# Nanobody binder to a cupin type-2 domain: interface notes

The nanobody covered a patch of strands and connecting loops on its target, a cupin type-2 domain-containing protein from the Terrabacteria group. Cupins are built around a compact beta-barrel. The patch was mixed: greasy side chains in the middle, several acids around them, a lysine on one loop, and stretches of open backbone that a binder's loops could pair with. Whether a swap helped, hurt or left binding unchanged was decided by computation, as were all the structures; nothing here was measured.

Target sequence: MHREELMSTPQSWAGIVRTPPGSASGWHHHGEYDSYIYGISGKTRLEFGPGGKESLEGEPGDVLYIPKGIVHRELALGSEEGAAFLVRVGKGEPVINVDGPDE

Starting nanobody sequence: DVQLVESGGGLVQPGGSLRLSCAYSGSTSGIITIDWYRQAPGKERELVAGIDLLYVRGADSTNYADSVKGRFTISRDSAKNTVYLQMNSLKPEDTAVYYCNADKSYYGKYYDYWGQGTQVTVSS

Folding the sequences together gives this model.
Amino acid sequence: MHREELMSTPQSWAGIVRTPPGSASGWHHHGEYDSYIYGISGKTRLEFGPGGKESLEGEPGDVLYIPKGIVHRELALGSEEGAAFLVRVGKGEPVINVDGPDE
Amino acid sequence: DVQLVESGGGLVQPGGSLRLSCAYSGSTSGIITIDWYRQAPGKERELVAGIDLLYVRGADSTNYADSVKGRFTISRDSAKNTVYLQMNSLKPEDTAVYYCNADKSYYGKYYDYWGQGTQVTVSS
């Protein structure tokens, strides 16, 4: 996973994130950061909700919103490198790993 | 914590249209879905339509019960913190109290909020 920072302030971060095909994150949330994700390439599955049973798939051109404090994980689908423009707005630690999905 | 207020119900003839509104307020960070449910007298509450708020722009953010597909449309206006249910080609079977439901996730905990409901009556 490669992160290219484009802008950073005390309250925000913006950059391009590139992910290998077939990769999956662990379960996490972004604390008090709201995140906005514009898909450039590749397809992403977002899993969330009780037992991780809710899901959403983002394609290039889609905009996803990850609210502060929401536990989720993302899976890069397909056979090509994923790329997205990411903006985080908030404060504190931006990635907080957890043991599993919402109960 | 989260308040949901439904409006737009009323009396309408078969074949008519209504637009319901669900305004959400309060601690709205972390709301992931807004759903419409309905409950007719003597029946259990049933899902009518839902919209995923995490999907800000894209094709696949909505879902519908089979009984309303093609007649009802759910939509959102994020600037007004409002979700709409456009109900067309209404039938007597659509008569019910319509409830707005919000699901919220925050720091590993899941929350469920309901509005007070709005009456829809479809009658000649």

Nanobody residues are counted straight along the chain shown, not by an antibody numbering scheme.

## The patch and the starting loops

On the target, Phe48, Leu56, Leu64 and Ile70 supplied much of the greasy surface, Glu32, Glu54, Glu57 and Asp62 the acids, and Lys68 a positive charge. In the starting design, the nanobody's CDR2 ran along target residues Val63 and Tyr65 with backbone hydrogen bonds. Its CDR1 lay near Phe48 and Lys68, and its CDR3 reached His29, Gly69 and Pro50.

## CDR1 and CDR2 over Lys68 and Asp62

The first mutant carried S29Y in CDR1 and Y55R in CDR2. The pair was computed to be favorable, and both swaps were carried into the parent sequence. Ser29 had only rested on the target's Lys68; Tyr29 also packed against Asp34 and Pro67 and hydrogen-bonded to Asp34 and to the backbone of Lys68. Tyr55 had lain on Leu56, Asp62 and Leu64. Arg55 kept the bond to the backbone of Glu57 and added a salt bridge to Asp62, as a positive charge near an acid can. Since the swaps came together, neither can be credited alone.

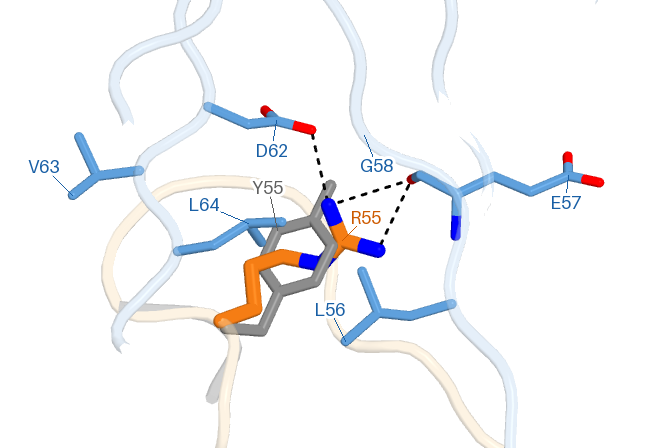
Close-up of Y55R, with the old side chain in gray, the new one in orange and target residues including Leu56, Glu57, Asp62 and Leu64 in blue. In every panel, a dashed line is a polar contact in that particular model; some don't hold up in repeat predictions, and the text doesn't count them.

The next mutant combined Y29F and G30A, neighbors in CDR1. It was computed to be unfavorable, so the parent sequence stayed as it was. Tyr29 had been held by its contacts with the target's Asp34, Pro67 and Lys68, whereas Phe29 found no lasting partner. Ala30 did settle against Ile70, which Gly30 had only grazed. A likely factor is that phenylalanine has no hydroxyl with which to replace tyrosine's hydrogen bonds, though the two swaps were not separated.

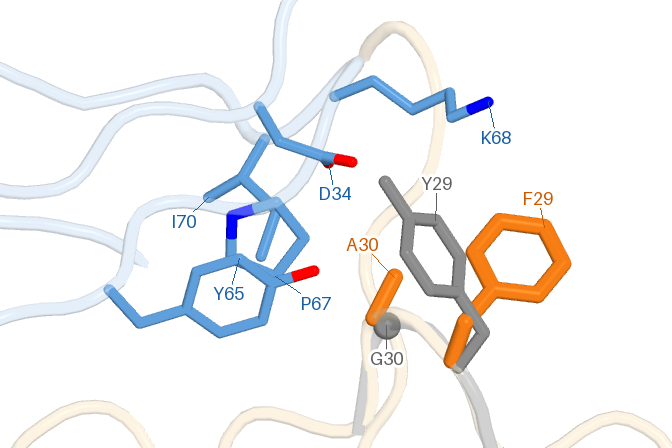
Close-up of Y29F and G30A beside target residues Asp34, Pro67, Lys68 and Ile70.

R55G, in CDR2, was tested by itself. This swap was computed to be unfavorable and was not kept. Arg55 had bridged to the target's Asp62, bonded to the backbone of Glu57 and packed on Leu64. Gly55 came only loosely near Leu56, Val63 and Leu64. Glycine has no side chain to offer an acid, which probably explains the loss.

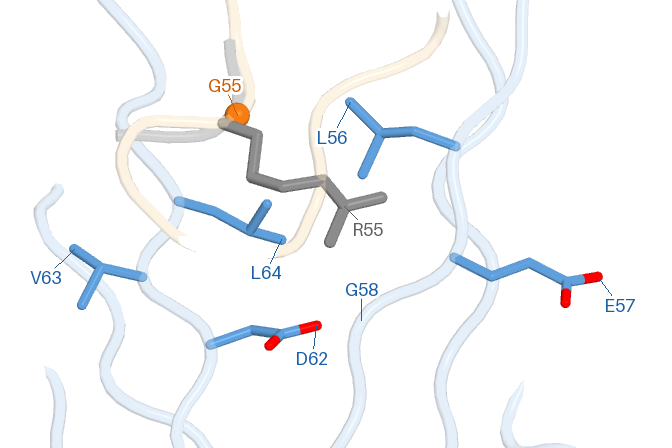
Close-up of R55G beside target residues Leu56, Glu57, Asp62 and Leu64.

Y29W in CDR1 and R57Y in CDR2 were then made together. The mutant was computed to be highly unfavorable, and the parent sequence was retained. In the parent, Tyr29 held Asp34 and Lys68, while Arg57 bonded through its side chain to the backbone of the target's Gly61 and through its own backbone to Val63. The model gave no trustworthy placement for the mutant, so its contacts cannot say which swap did the harm, or how.

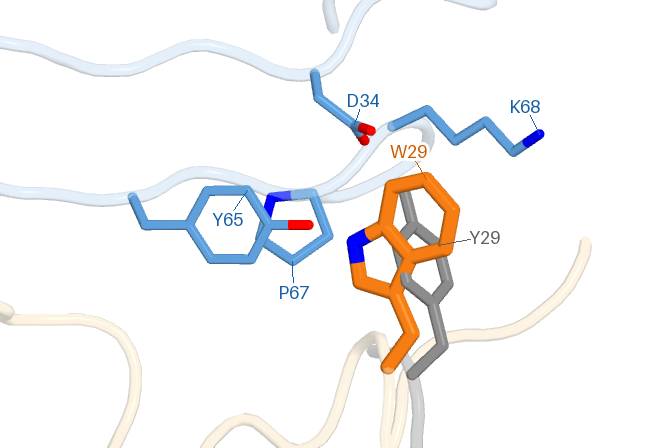
Close-up of Y29W, laid onto the earlier design's pose, beside target residues Asp34, Tyr65, Pro67 and Lys68.

## CDR3 beside Glu54 and Pro50

D103M changed a CDR3 residue facing the target's Glu54 and Pro50. The swap was computed to be highly favorable, and Met103 entered the parent sequence. Asp103 had sat close to Glu54, placing two negative charges near each other. Met103 carried no charge and packed on Pro50. Relief of that repulsion, the new greasy contact, or both may account for the gain.

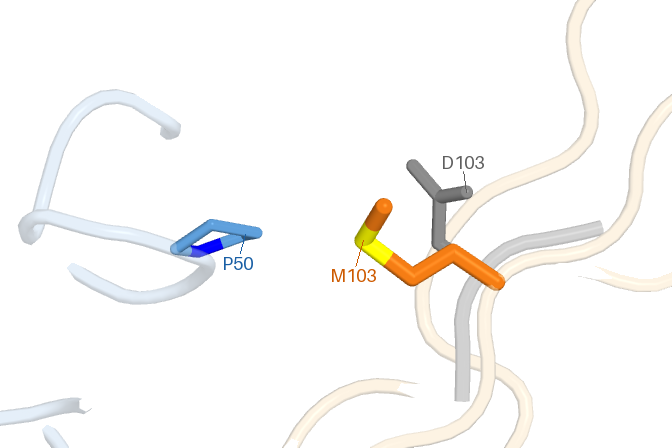
Close-up of D103M beside target residue Pro50.

## CDR1 between Phe48, Pro67 and Ile70

G30L put a large greasy side chain in CDR1. By itself, it was computed to be unfavorable, and Gly30 remained. Gly30 had only skimmed the target's Ile70; Leu30 packed on Pro67, and the nanobody's Leu54 gained a contact with Leu56. Against that, Tyr29 next door lost its hydrogen bond to the backbone of Lys68. The added bulk may have disturbed tyrosine's placement.

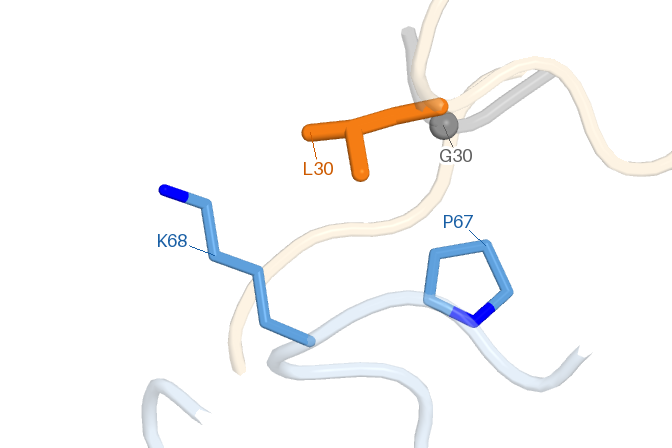
Close-up of G30L beside target residues Pro67 and Lys68.

Y29R and I32A altered two CDR1 positions at once. The combination was computed to be unfavorable, leaving the parent sequence in place. Arg29 formed a salt bridge with the target's Asp34 but also brought its positive charge close to Lys68, on which Tyr29 had packed. Ile32 had covered Phe48 and Ile70; the smaller Ala32 reached only Phe48. Repulsion from Lys68 and lost greasy contact are both plausible causes, and the mutant does not separate them.

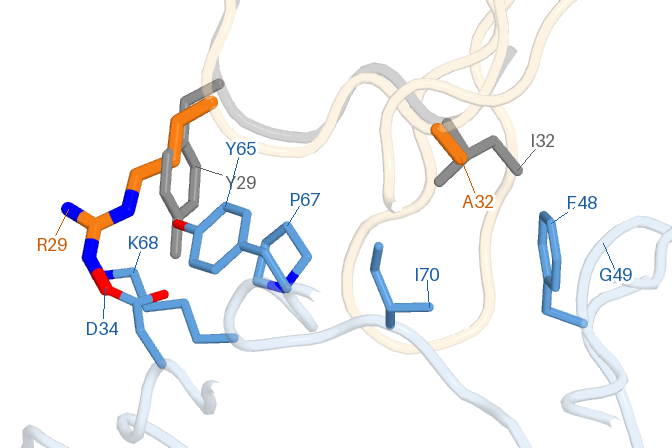
Close-up of Y29R and I32A beside target residues Asp34, Phe48, Lys68 and Ile70.

## CDR2 at Asp62

R55K exchanged one positive side chain for another in CDR2. The swap was computed to be favorable, and Lys55 joined the parent sequence. The salt bridge to the target's Asp62 and the bond to the backbone of Glu57 both survived. Lys55 also packed on Leu56 and Asp62 as well as Leu64, whereas Arg55 had packed on Leu64 alone. Keeping the charge while covering more of the surface is a reasonable explanation.

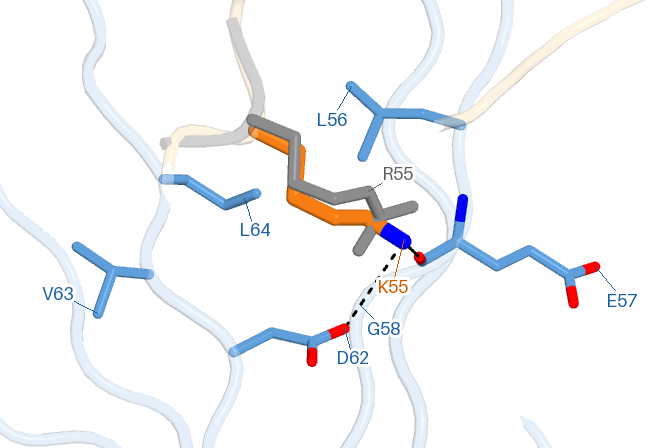
Close-up of R55K beside target residues Leu56, Glu57, Asp62 and Leu64.

## CDR3 over His29, Glu32 and Gly69

Y107V shortened a side chain near the tip of CDR3. This mutant was computed to be unfavorable and was set aside. Tyr107 had packed on the target's His29, Gly31 and Gly69 and hydrogen-bonded to Glu32 and to the backbone of Gly31. Val107 kept the backbone pairing with Gly69 and the contact with His29, but lost the rest. The nanobody's Tyr106 partly compensated by bonding to Glu32 and packing on Lys68 and Gly69. Valine's smaller reach may have mattered.

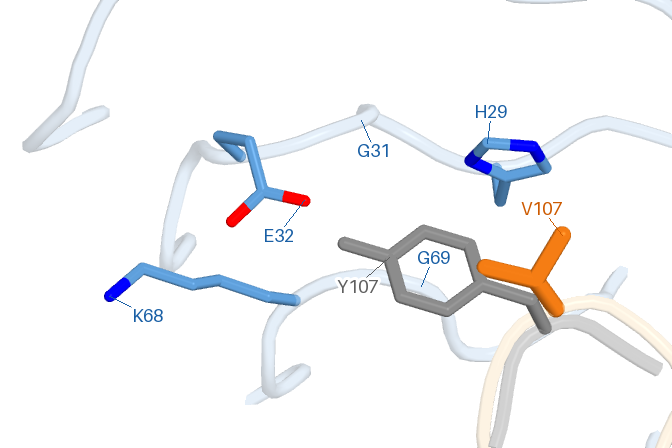
Close-up of Y107V beside target residues His29, Gly31, Glu32, Lys68 and Gly69.

Y107L tried a longer greasy side chain at the same place. It was computed to be neutral, and the parent sequence did not change. Leu107 kept and lost the same listed contacts as Val107, and Tyr106 made the same compensating ones. The contacts therefore do not explain why leucine was tolerated and valine was not.

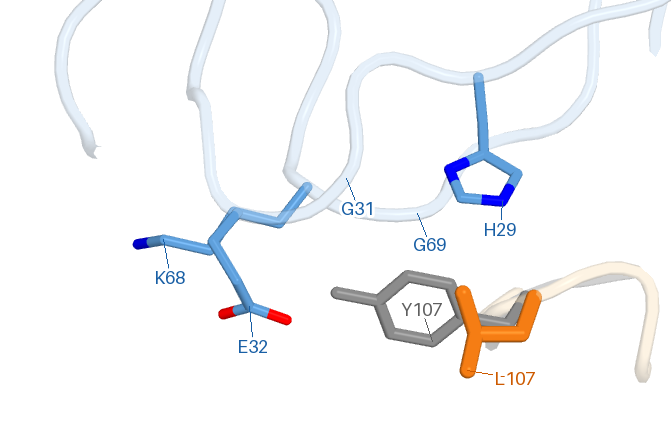
Close-up of Y107L beside target residues His29, Gly31, Glu32, Lys68 and Gly69.

Y29F returned, this time with G108W in CDR3. Together they were computed to be highly unfavorable, and neither was adopted. Phe29 again lacked a stable partner on the target. Trp108 packed on His29, Gly31 and Gly69, where Gly108 had only brushed past Gly69, Val71 and Asp102. Meanwhile, the nanobody's Tyr107 lost its contact with His29, and Lys55 lost Leu56. The large tryptophan may have crowded its neighbors, but the share due to each swap is unknown.

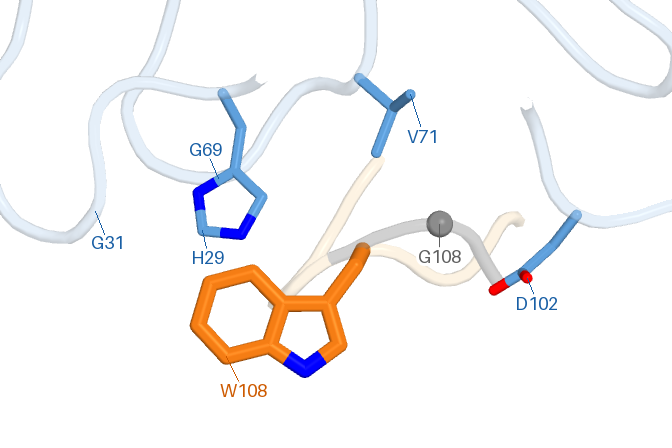
Close-up of G108W beside target residues His29, Gly31, Gly69, Val71 and Asp102.

S105P placed a proline in CDR3. On its own, the swap was computed to be highly unfavorable, so Ser105 stayed. Pro105 did pack on the target's Ile70, and the nanobody's Leu54 gained Leu56 and Pro67. Tyr29, however, lost its contacts with Pro67 and Lys68, including a hydrogen bond. Proline restricts the backbone, so a shift in the loop is one possible cause.

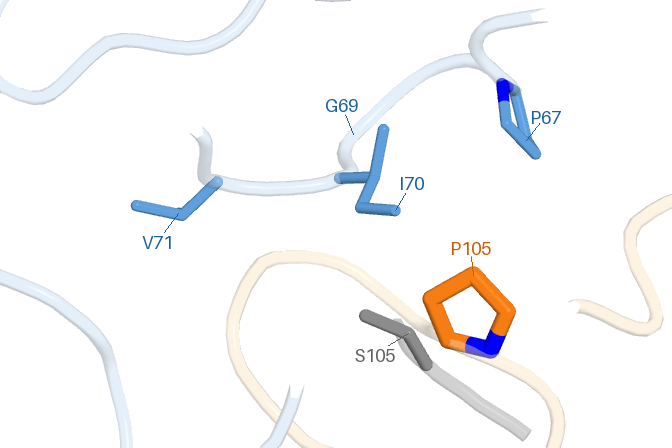
Close-up of S105P beside target residues Pro67, Gly69, Ile70 and Val71.

## CDR2 along Gly61 and Val63, with CDR3 near Pro50

R57T in CDR2 was paired with Y110W in CDR3. The mutant was computed to be highly unfavorable, and the parent sequence stood. Thr57 no longer bonded to the backbone of the target's Gly61, and the backbone pairing with Val63 gave way to a side-chain bond. Tyr110 had packed on Gly49, Pro50 and Asp102 and bonded to the backbone of Gly49; Trp110 moved to Pro50 and Glu103. This mutant alone could not show which swap was responsible.

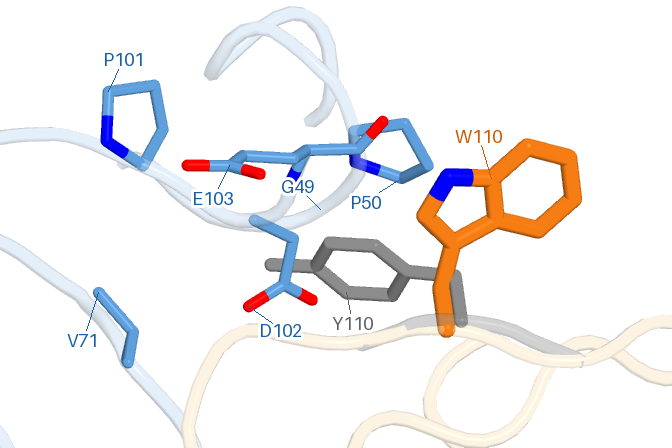
Close-up of Y110W beside target residues Gly49, Pro50, Asp102 and Glu103.

R57T was then made without its companion. Alone, it was computed to be highly unfavorable, and Arg57 was kept. The contact changes at Thr57 were the same as before: the bond to Gly61 and the backbone pairing with Val63 were gone. Threonine is shorter and uncharged, which may be why it could not stand in for arginine. Y110W was thus not needed for a large loss, and its own effect stayed unresolved.

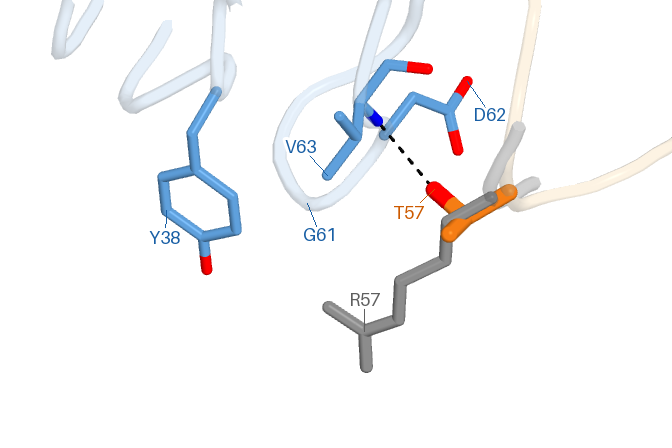
Close-up of R57T beside target residues Tyr38, Gly61, Asp62 and Val63.

G58R added a positive charge next door in CDR2. The swap was computed to be highly unfavorable and was not carried forward. Arg58 packed on the target's Gly61 and formed a salt bridge with Asp62, which Gly58 had barely approached. In exchange, Arg57 lost its backbone pairing with Val63, Lys55 lost Leu56, and the nanobody's Ser61 lost its bond to the backbone of the target's Ser55. The bulk of arginine may have disturbed this closely fitted stretch.

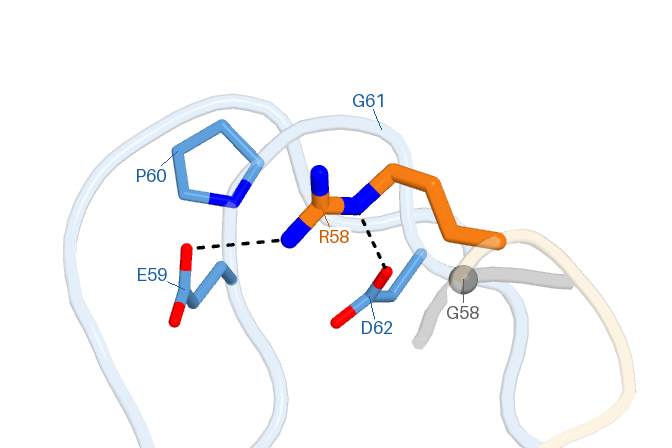
Close-up of G58R beside target residues Glu59, Pro60, Gly61 and Asp62.

## The CDR3 tip and the greasy center

Y107T and G108N changed adjacent CDR3 residues. The pair was computed to be neutral, and the parent sequence was left alone. Thr107 retained only the backbone pairing with the target's Gly69. Asn108 packed on Pro101 and Asp102 and bonded to the backbone of Asp102, while Tyr106 again picked up Glu32, Lys68 and Gly69. These new contacts may have balanced the losses.

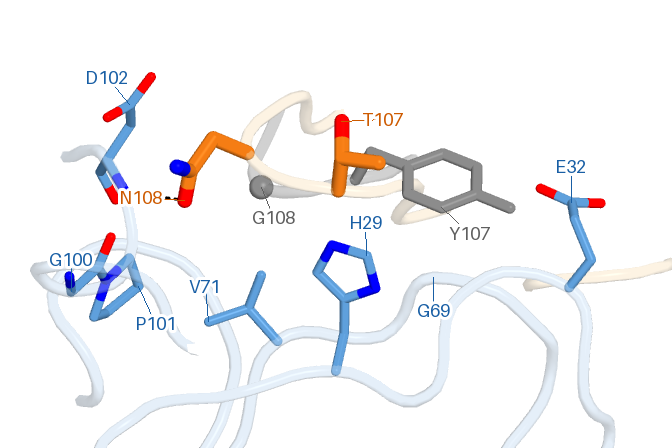
Close-up of Y107T and G108N beside target residues His29, Glu32, Gly69, Pro101 and Asp102.

L54F in CDR2 was combined with Y107F in CDR3. The mutant was computed to be unfavorable, and neither swap was retained. Phe54 spread over the target's Leu46, Phe48, Leu56, Pro67 and Ile70, far more than Leu54 had touched. Phe107 kept its packing but lost the hydrogen bonds to Glu32 and Gly31. Lys55 also lost Leu56, and Val56 lost Tyr65. The contacts do not settle which change outweighed Phe54's wider coverage.

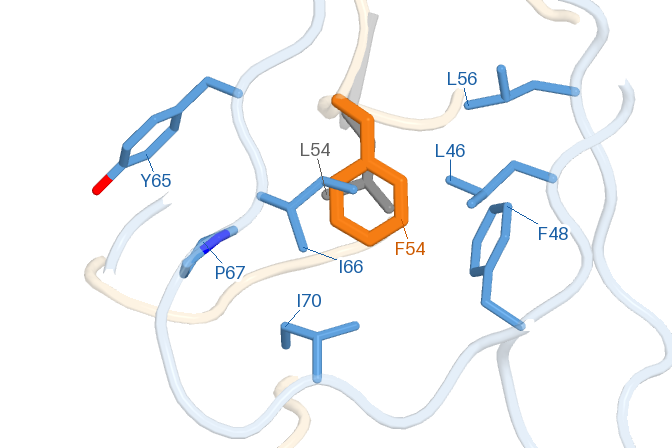
Close-up of L54F beside target residues Leu46, Phe48, Leu56, Pro67 and Ile70.

## The final design

The best design was the parent sequence as it stood after R55K. It differed from the start by S29Y, Y55K and D103M, and was computed to be highly favorable relative to it.

Final nanobody sequence: DVQLVESGGGLVQPGGSLRLSCAYSGSTYGIITIDWYRQAPGKERELVAGIDLLKVRGADSTNYADSVKGRFTISRDSAKNTVYLQMNSLKPEDTAVYYCNAMKSYYGKYYDYWGQGTQVTVSS

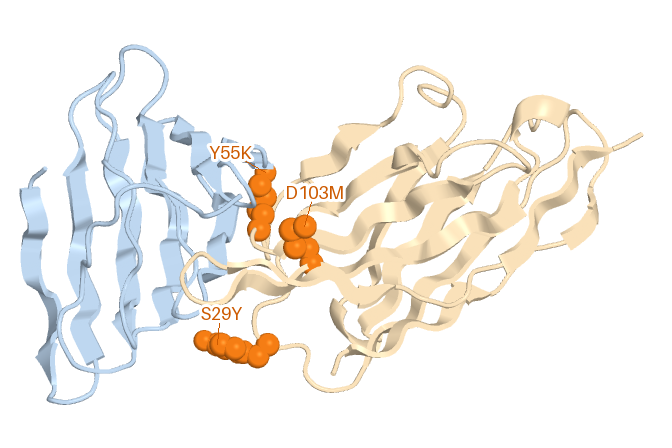
The whole final complex, with the target in pale blue, the nanobody in pale orange and the side chains that differ from the start as orange spheres.

## What this surface asks of a binder

The predictions favor a positive side chain at nanobody position 55, facing the target's Asp62 and Glu57. Lysine was preferred to arginine, and arginine to glycine. Position 57 favored arginine, which bonded to the backbone of Gly61; threonine was strongly disfavored. Charge was not enough by itself, since arginine at position 58 formed a salt bridge and still scored poorly. Glycine suited that spot better.

Near Glu54 and Pro50, the predictions favored uncharged, greasy methionine at position 103 over aspartate. Asp35 and Asp52 of the nanobody also remained close to Glu54, and neither was tested.

At position 29, tyrosine was the best supported choice, using both its ring and its hydroxyl between Asp34 and Lys68. That lesson is tentative, because every swap there came with another. Beside it, Gly30 was preferred to leucine.

In CDR3, position 107 was more forgiving: leucine was neutral, as was threonine alongside G108N, but valine was unfavorable. Proline at position 105 is best avoided. Across the patch, added contacts did not reliably bring a better prediction, particularly when neighboring residues lost theirs.